# Fitting a minibinder to a hydrophobic site on a START domain protein

A phenylalanine stands out among the leucines and isoleucine of a helical stretch on the target, a coenzyme Q-binding protein COQ10 START domain-containing protein from Bacteroidota. An 85-residue helical minibinder is modelled against this site. All structures and binding outcomes here come from computation, and none has been measured.

Target sequence: MRPKRLEFTSIVPRSLEETWDFFSRPENLEKLTPEDVSFNILSPVQGVKMYEGMIIQYRVSPFPGFSTDWVTEITQIKHHHHFIDDQRVGPFALWHHQHFFQSLGPNRTEMKDILHYAAPLGPLGTLADLIFVNRQVRGIFEAREAAIKRLFPE

Starting binder: NKYEEDLLEEEEIRDTIDELFDSSGEDAADELFDTFSNYISPSFIKQKRKEVKKYDGDREGKKEFLKQMLIDYKRKQKKRERANQ

Each mutant is built from and compared with the reference, the best design so far, which is initially the starting binder. Residues belong to the binder unless labelled as the target's.

## 1. Positions 12, 35 and 74

Changing Glu12 to Ile, Thr35 to Tyr and Lys74 to Val gives a large predicted loss, so the reference stays. Ile12 still meets target Leu130, and Tyr35 reaches target Ala128 as well as Leu124. Val74 stays against target Ile131 but loses the lysine's hydrogen bond to the backbone of target Leu130. Tyr39 also loses target Ala128 and Gln136, perhaps displaced by the new ring one turn away on helix 2.

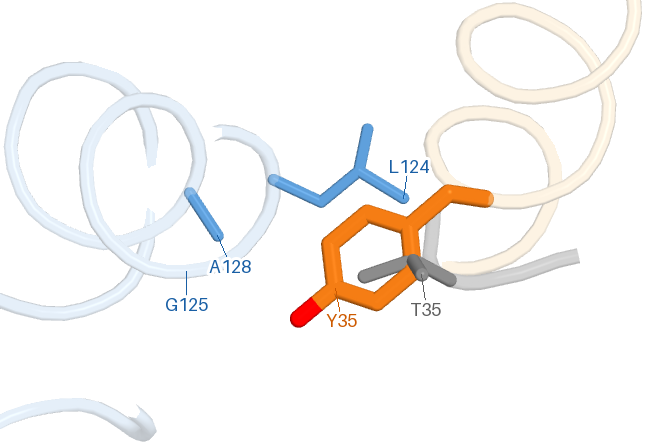
Thr35 to Tyr, with the old side chain gray, the new one orange, and target Leu124, Gly125 and Ala128 blue. Throughout, dashed lines are the polar contacts of just the one model drawn; some don't hold up in repeat predictions, and the text doesn't count them.

## 2. Positions 36 and 73

The mutant with Phe36 to Gln and Tyr73 to Trp is predicted to bind far worse and is dropped. Phe36, on helix 2, spans target Leu127, Ile131 and Phe132, whereas glutamine meets target Leu127 and Ala128. Trp73 and the unchanged Ile40 also lose target Phe132. Uncovering that hydrophobic ring is a plausible cause.

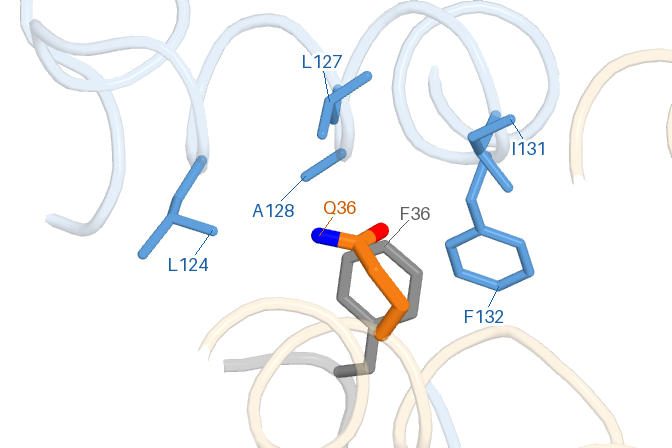
Phe36 to Gln beside target Leu127, Ala128, Ile131 and Phe132.

## 3. Positions 40 and 73

Together, Ile40 to Leu and Tyr73 to Ile are predicted to improve binding, and both enter the reference. Leu40, in a loop, keeps its contact with target Phe132. Ile73, on helix 4, also holds that ring but gives up target Ile131, while Phe36 gains target Ala128. The aliphatic pair may let the surfaces settle together better, though neither substitution can be credited alone.

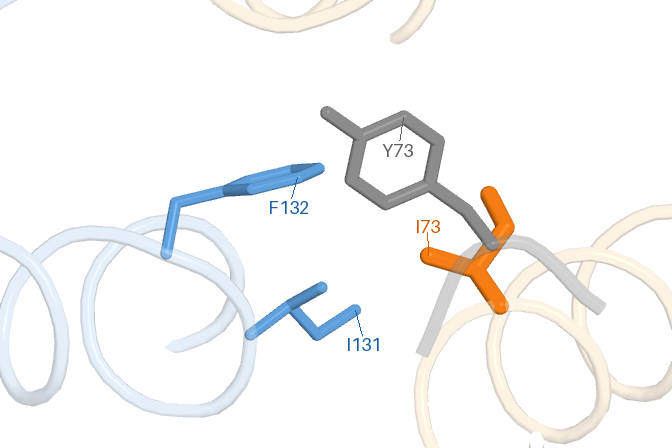
Tyr73 to Ile beside target Ile131 and Phe132.

## 4. Positions 36 and 81

With Phe36 to Tyr and Glu81 to Trp, predicted binding is far weaker, and neither is kept. In the reference, Phe36 lies among nonpolar target residues and Glu81 only grazes target Arg135. The mutant cannot be placed reliably, so its contacts are unknown. Burying a tyrosine hydroxyl could be costly, but the tryptophan may also contribute.

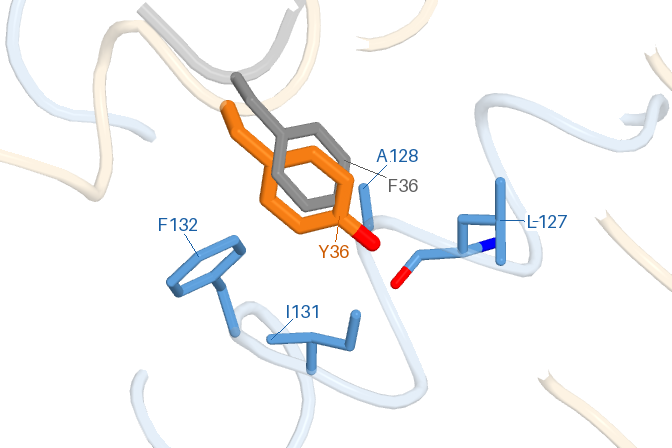
Phe36 to Tyr, overlaid on the reference pose, with target Leu127, Ala128, Ile131 and Phe132.

## 5. Positions 55 and 74

Changing Tyr55 to Ala and Lys74 to His leaves predicted binding about the same, and the reference stands. Position 55, on helix 3, has no steady target contact in either form. His74 rests against target Leu130 instead of bonding to its backbone, and Gln77 loses its hydrogen bond to the backbone of target Ile131. New contacts, including Ile13 with target Leu127, may compensate.

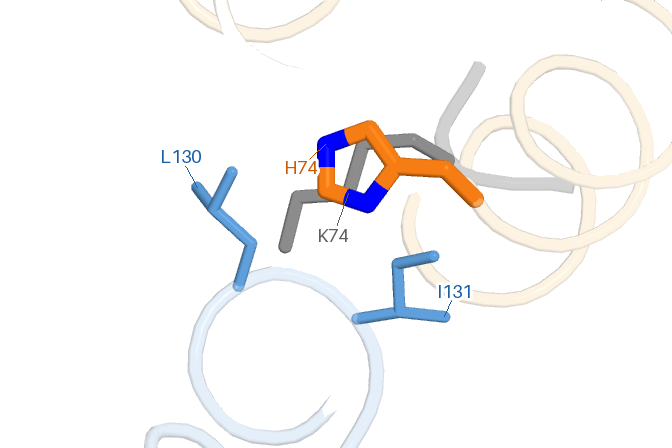
Lys74 to His beside target Leu130 and Ile131.

## 6. Positions 2, 23 and 78

The combination of Lys2 to His, Ser23 to Glu and Lys78 to Leu comes out level in the prediction and is not adopted. Positions 2 and 78 make no lasting contact with the target. Glu23 meets target Pro123 more fully than serine does, and Glu81 gains contact with target Arg135, without evident benefit.

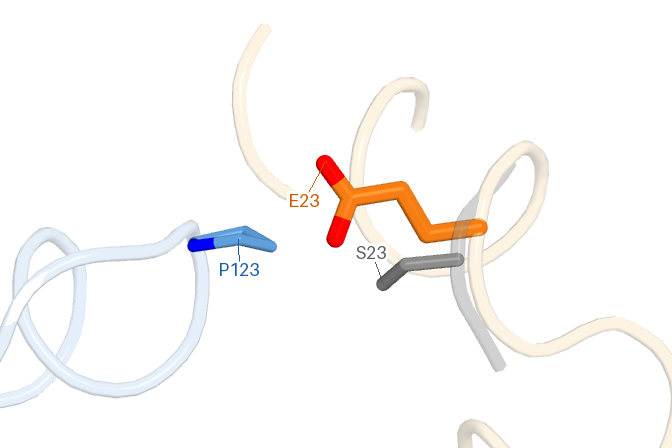
Ser23 to Glu beside target Pro123.

## 7. Positions 38, 39 and 78

The mutant carrying Asn38 to Ile, Tyr39 to Phe and Lys78 to Leu is predicted to bind better and becomes the reference. On helix 2, Ile38 replaces a polar amide against target Phe66. Phe39 loses target Gln136 but retains target Phe63, Ala128, Phe132 and Val133. Leu78 remains off the interface, so the likelier explanation is that less polar side chains at 38 and 39 suit this aromatic patch.

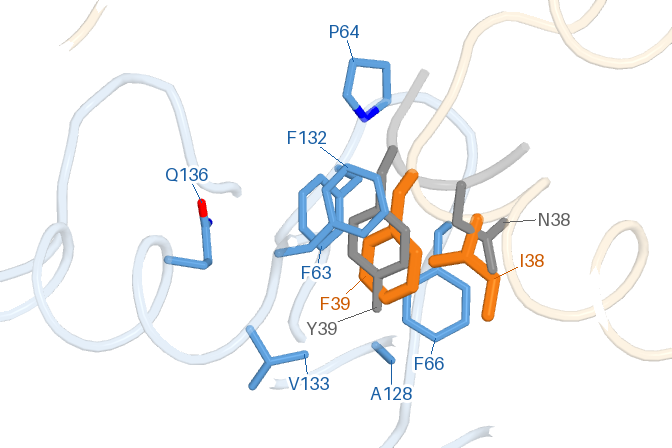
Tyr39 to Phe and Asn38 to Ile among target Phe63, Phe66, Ala128, Phe132, Val133 and Gln136.

## 8. Positions 36 and 77

Predicted binding is essentially unchanged by Phe36 to Trp with Gln77 to Leu, so the reference stays. Trp36 covers the same target residues as phenylalanine: Leu127, Ala128, Ile131 and Phe132. Leu77 lies against target Phe132, which glutamine only brushes in this reference. A larger aromatic ring seems tolerable at 36, at least in this pairing.

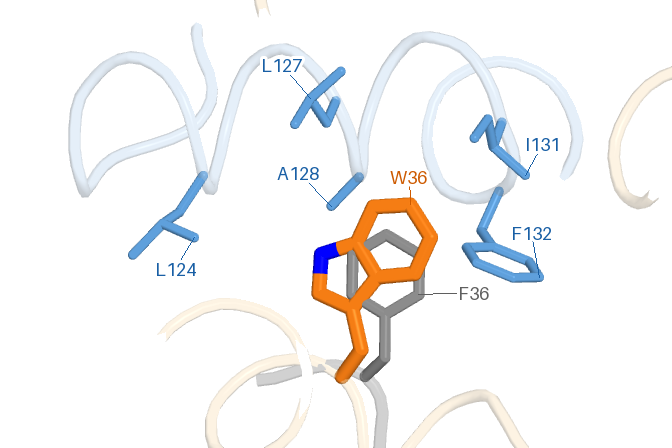
Phe36 to Trp beside target Leu127, Ala128, Ile131 and Phe132.

## 9. Positions 13 and 31

A large predicted loss follows Ile13 to Phe with Glu31 to Ile, and both are discarded. On helix 1, Phe13 adds target Leu127 and Leu130 to the existing contact with target Ile131, while Ile31 closes on target Leu124. However, Leu32 loses target Leu124, and Phe39 loses target Ala128 and Val133. Extra bulk on helix 1 may lever part of helix 2 away.

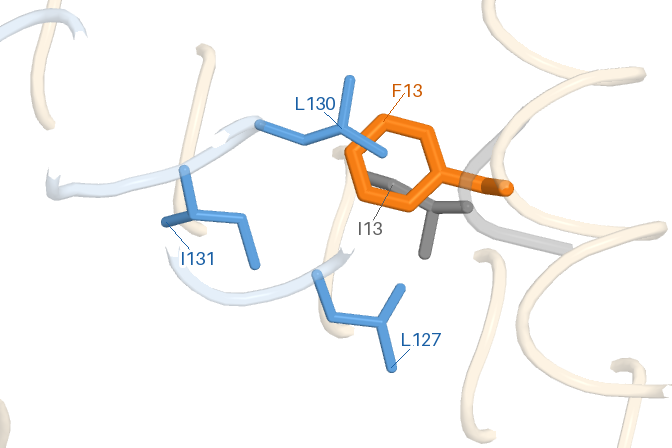
Ile13 to Phe beside target Leu127, Leu130 and Ile131.

## 10. Positions 19, 31 and 32

Changing Glu19 to Ser, Glu31 to Asp and Leu32 to Phe is predicted to impair binding, leaving the reference in place. Each position keeps its partner: target Pro123 for 19, and target Leu124 for 32 and, faintly, 31. Thr35 gains target Leu124, but Phe36 loses target Ile131, suggesting that the larger Phe32 disturbs its neighbour on the helix.

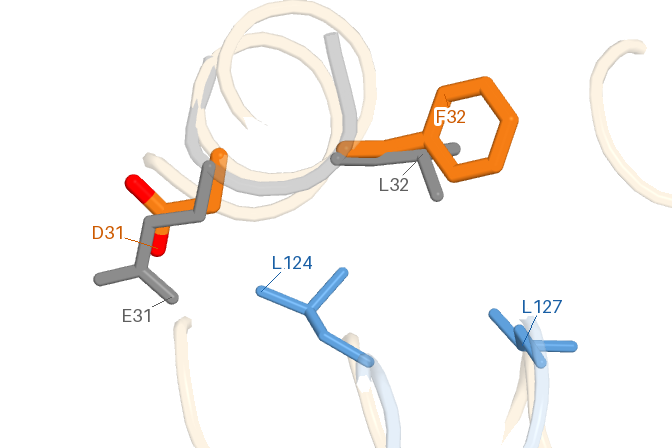
Leu32 to Phe and Glu31 to Asp beside target Leu124 and Leu127.

## 11. Positions 9 and 35

With Glu9 to Asp and Thr35 to Val, the mutant comes out ahead in the prediction and is the new reference. Position 9 only skims target Leu130, before and after. Valine replaces threonine's hydroxyl with a methyl and firms up a marginal contact with target Leu124, which Glu31 now meets too. A more hydrophobic side chain of similar size plausibly helps, although it is not tested alone.

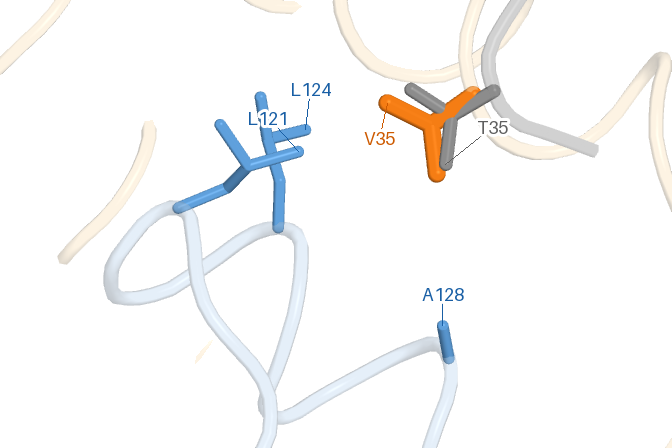
Thr35 to Val beside target Leu121, Leu124 and Ala128.

## 12. Positions 13, 31 and 70

Combining Ile13 to Lys, Glu31 to Ile and Leu70 to Phe makes predicted binding far weaker, and none is retained. In the reference, Ile13 touches target Leu130 and Ile131, Glu31 meets target Leu124, and Leu70 contacts target Leu127 and Ile131. No trustworthy arrangement emerges for the mutant. A buried charge at 13 or crowding at 70 is therefore only a conjecture.

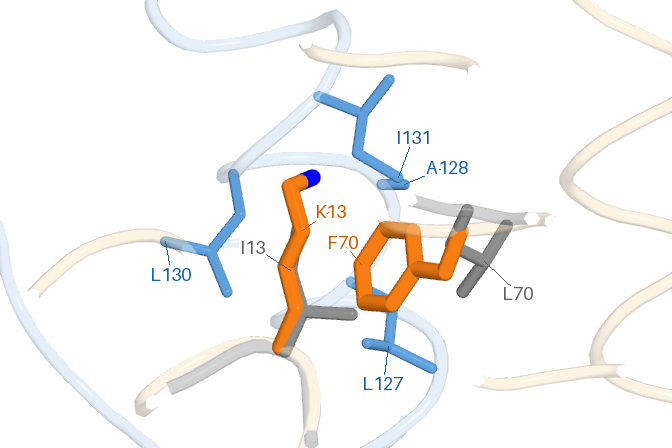
Leu70 to Phe and Ile13 to Lys, overlaid on the reference pose, with target Leu127, Ala128, Leu130 and Ile131.

## 13. Positions 36 and 77

The pairing of Phe36 to Leu and Gln77 to Leu is predicted to bind worse and is set aside. Leu36 keeps target Phe132 but loses target Leu127, Ala128 and Ile131. Leu77 trades a hydrogen bond to the backbone of target Ile131 for contact with target Phe132. Since Leu77 is tolerated alongside Trp36 in mutant 8, the missing ring is the likelier cause, though the references differ.

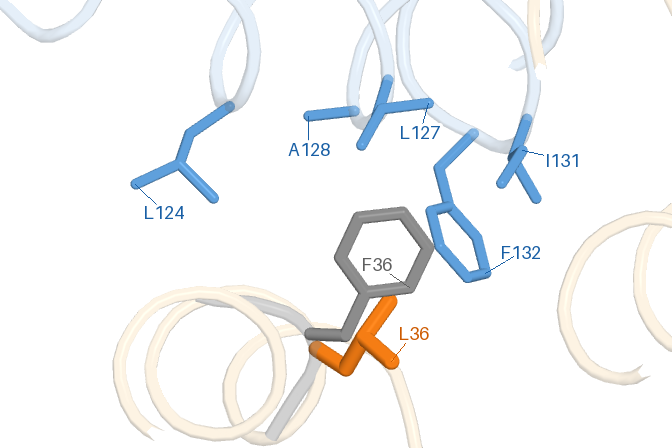
Phe36 to Leu beside target Leu127, Ala128, Ile131 and Phe132.

## 14. Positions 16, 31 and 70

The mutant with Thr16 to Asp, Glu31 to Met and Leu70 to Val comes out far behind in the prediction and is dropped. Asp16 turns a hydrogen bond with target Arg2 into a salt bridge but loses target Pro123. Met31 keeps target Leu124, while the shorter Val70 loses target Leu127. Phe36 and Phe39 also shed contacts, so the salt bridge apparently cannot offset poorer hydrophobic packing.

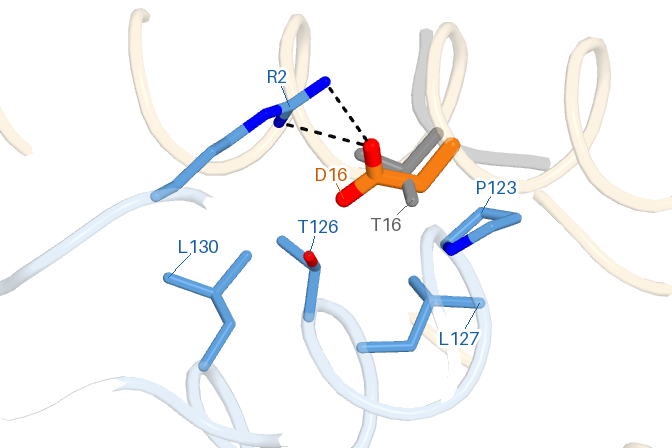
Thr16 to Asp beside target Arg2, Pro123, Thr126 and Leu127.

## 15. Positions 19 and 36

Changing Glu19 to Gln and Phe36 to Asp brings a large predicted loss, so the reference holds. Gln19 lacks the salt bridge to target Arg2 and scarcely reaches target Pro123. Asp36 retains only target Phe132. A short, charged side chain probably suits this nonpolar surface poorly, and the lost salt bridge may add to the cost.

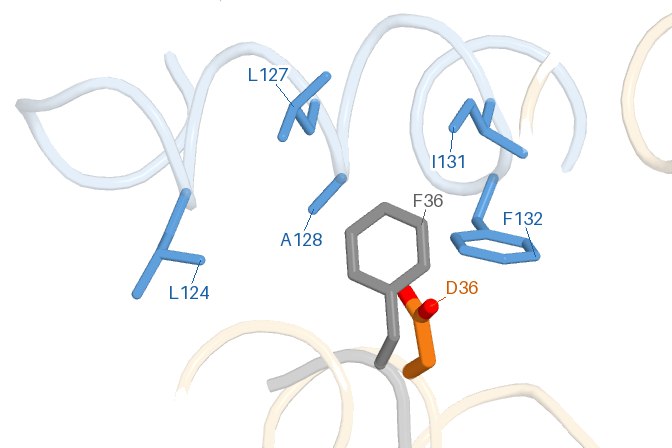
Phe36 to Asp beside target Leu127, Ala128, Ile131 and Phe132.

## 16. Positions 12, 20 and 70

Together, Glu12 to Asp, Leu20 to Phe and Leu70 to Gln are predicted to impair binding severely and are not kept. Asp12 loses the salt bridge to target Arg2, and Glu31 loses target Leu124. Yet Phe20 still meets target Pro123 and Leu124, and Gln70 still meets target Leu127 and Ile131. The contacts hardly explain so large a loss, though a polar amide at 70 may be costly to bury.

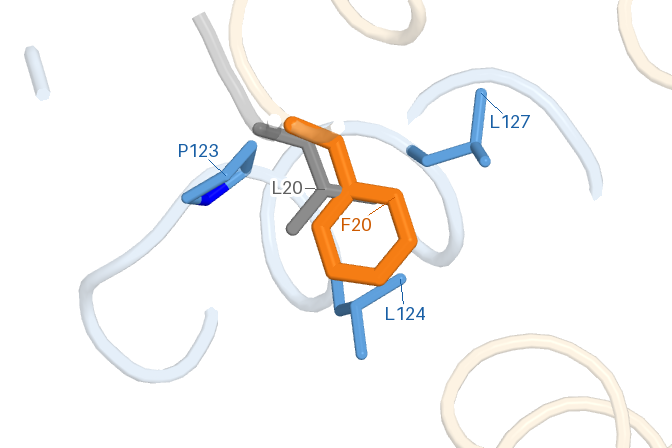
Leu20 to Phe beside target Pro123, Leu124 and Leu127.

## 17. Positions 9, 23 and 73

Predicted binding is weaker with Asp9 to Gly, Ser23 to His and Ile73 to Leu, and the reference is unchanged. Gly9 loses a faint contact with target Leu130, while His23 gains a fuller one with target Pro123. Leu73 only grazes target Ile131 and Phe132, and Gln77 exchanges its backbone hydrogen bond for contact with target Arg135. Looser packing at 73 or a helix destabilised by glycine could be responsible.

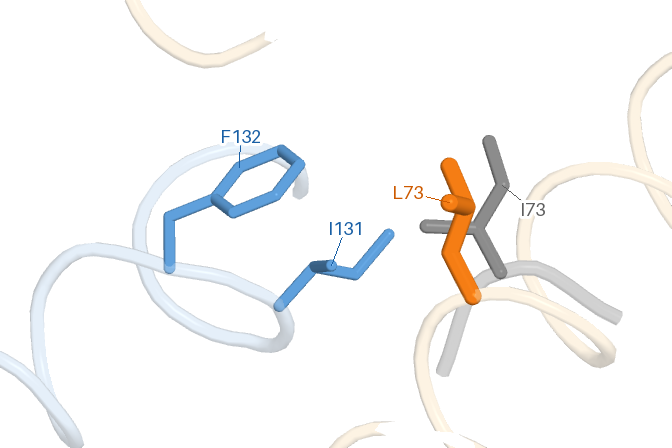
Ile73 to Leu beside target Ile131 and Phe132.

## The resulting design

The best design overall is mutant 11, which has a confidently modelled interface and is predicted to bind far better than the start. It carries Glu9 to Asp, Thr35 to Val, Asn38 to Ile, Tyr39 to Phe, Ile40 to Leu, Tyr73 to Ile and Lys78 to Leu.

Final binder: NKYEEDLLDEEEIRDTIDELFDSSGEDAADELFDVFSIFLSPSFIKQKRKEVKKYDGDREGKKEFLKQMLIDIKRKQLKRERANQ

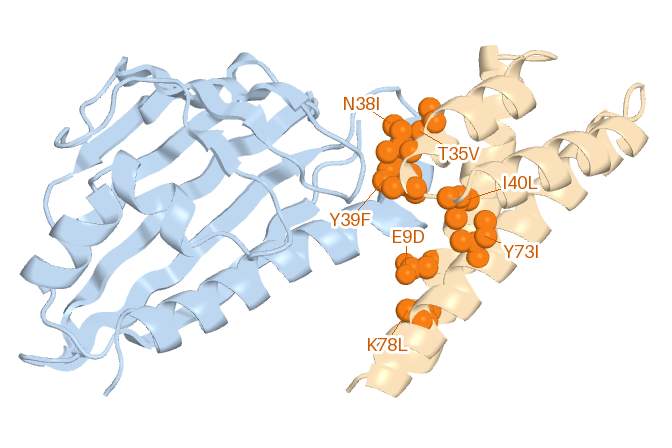
The final complex, with the target pale blue, the binder pale orange, and side chains that differ from the start as orange spheres.

## What this target wants

Because every mutant combines substitutions, preferences at single positions are inferences. The predictions most clearly favor phenylalanine at 36, with tryptophan tolerated, spanning target Leu127, Ala128, Ile131 and Phe132. Around it they favor nonpolar side chains that fit closely: Phe39, Leu40 and Ile73 against target Phe132, Ile38 against target Phe66, and Val35 against target Leu124. Ile13, Leu20, Leu32 and Leu70 complete the hydrophobic face.

At the rim, the favored design holds target Arg2 with Glu12, Thr16 and Glu19. Lys74 and Gln77 form hydrogen bonds to the target backbone, although each can be replaced in some combination with little predicted change.

The predictions disfavor mutants that put leucine, glutamine, aspartate or tyrosine at 36, bring charge or polarity to 13 or 70, or shorten 70. They also disfavor those with aromatic rings at 13, 20, 32, 35 or 70, where aliphatic side chains appear to fit better.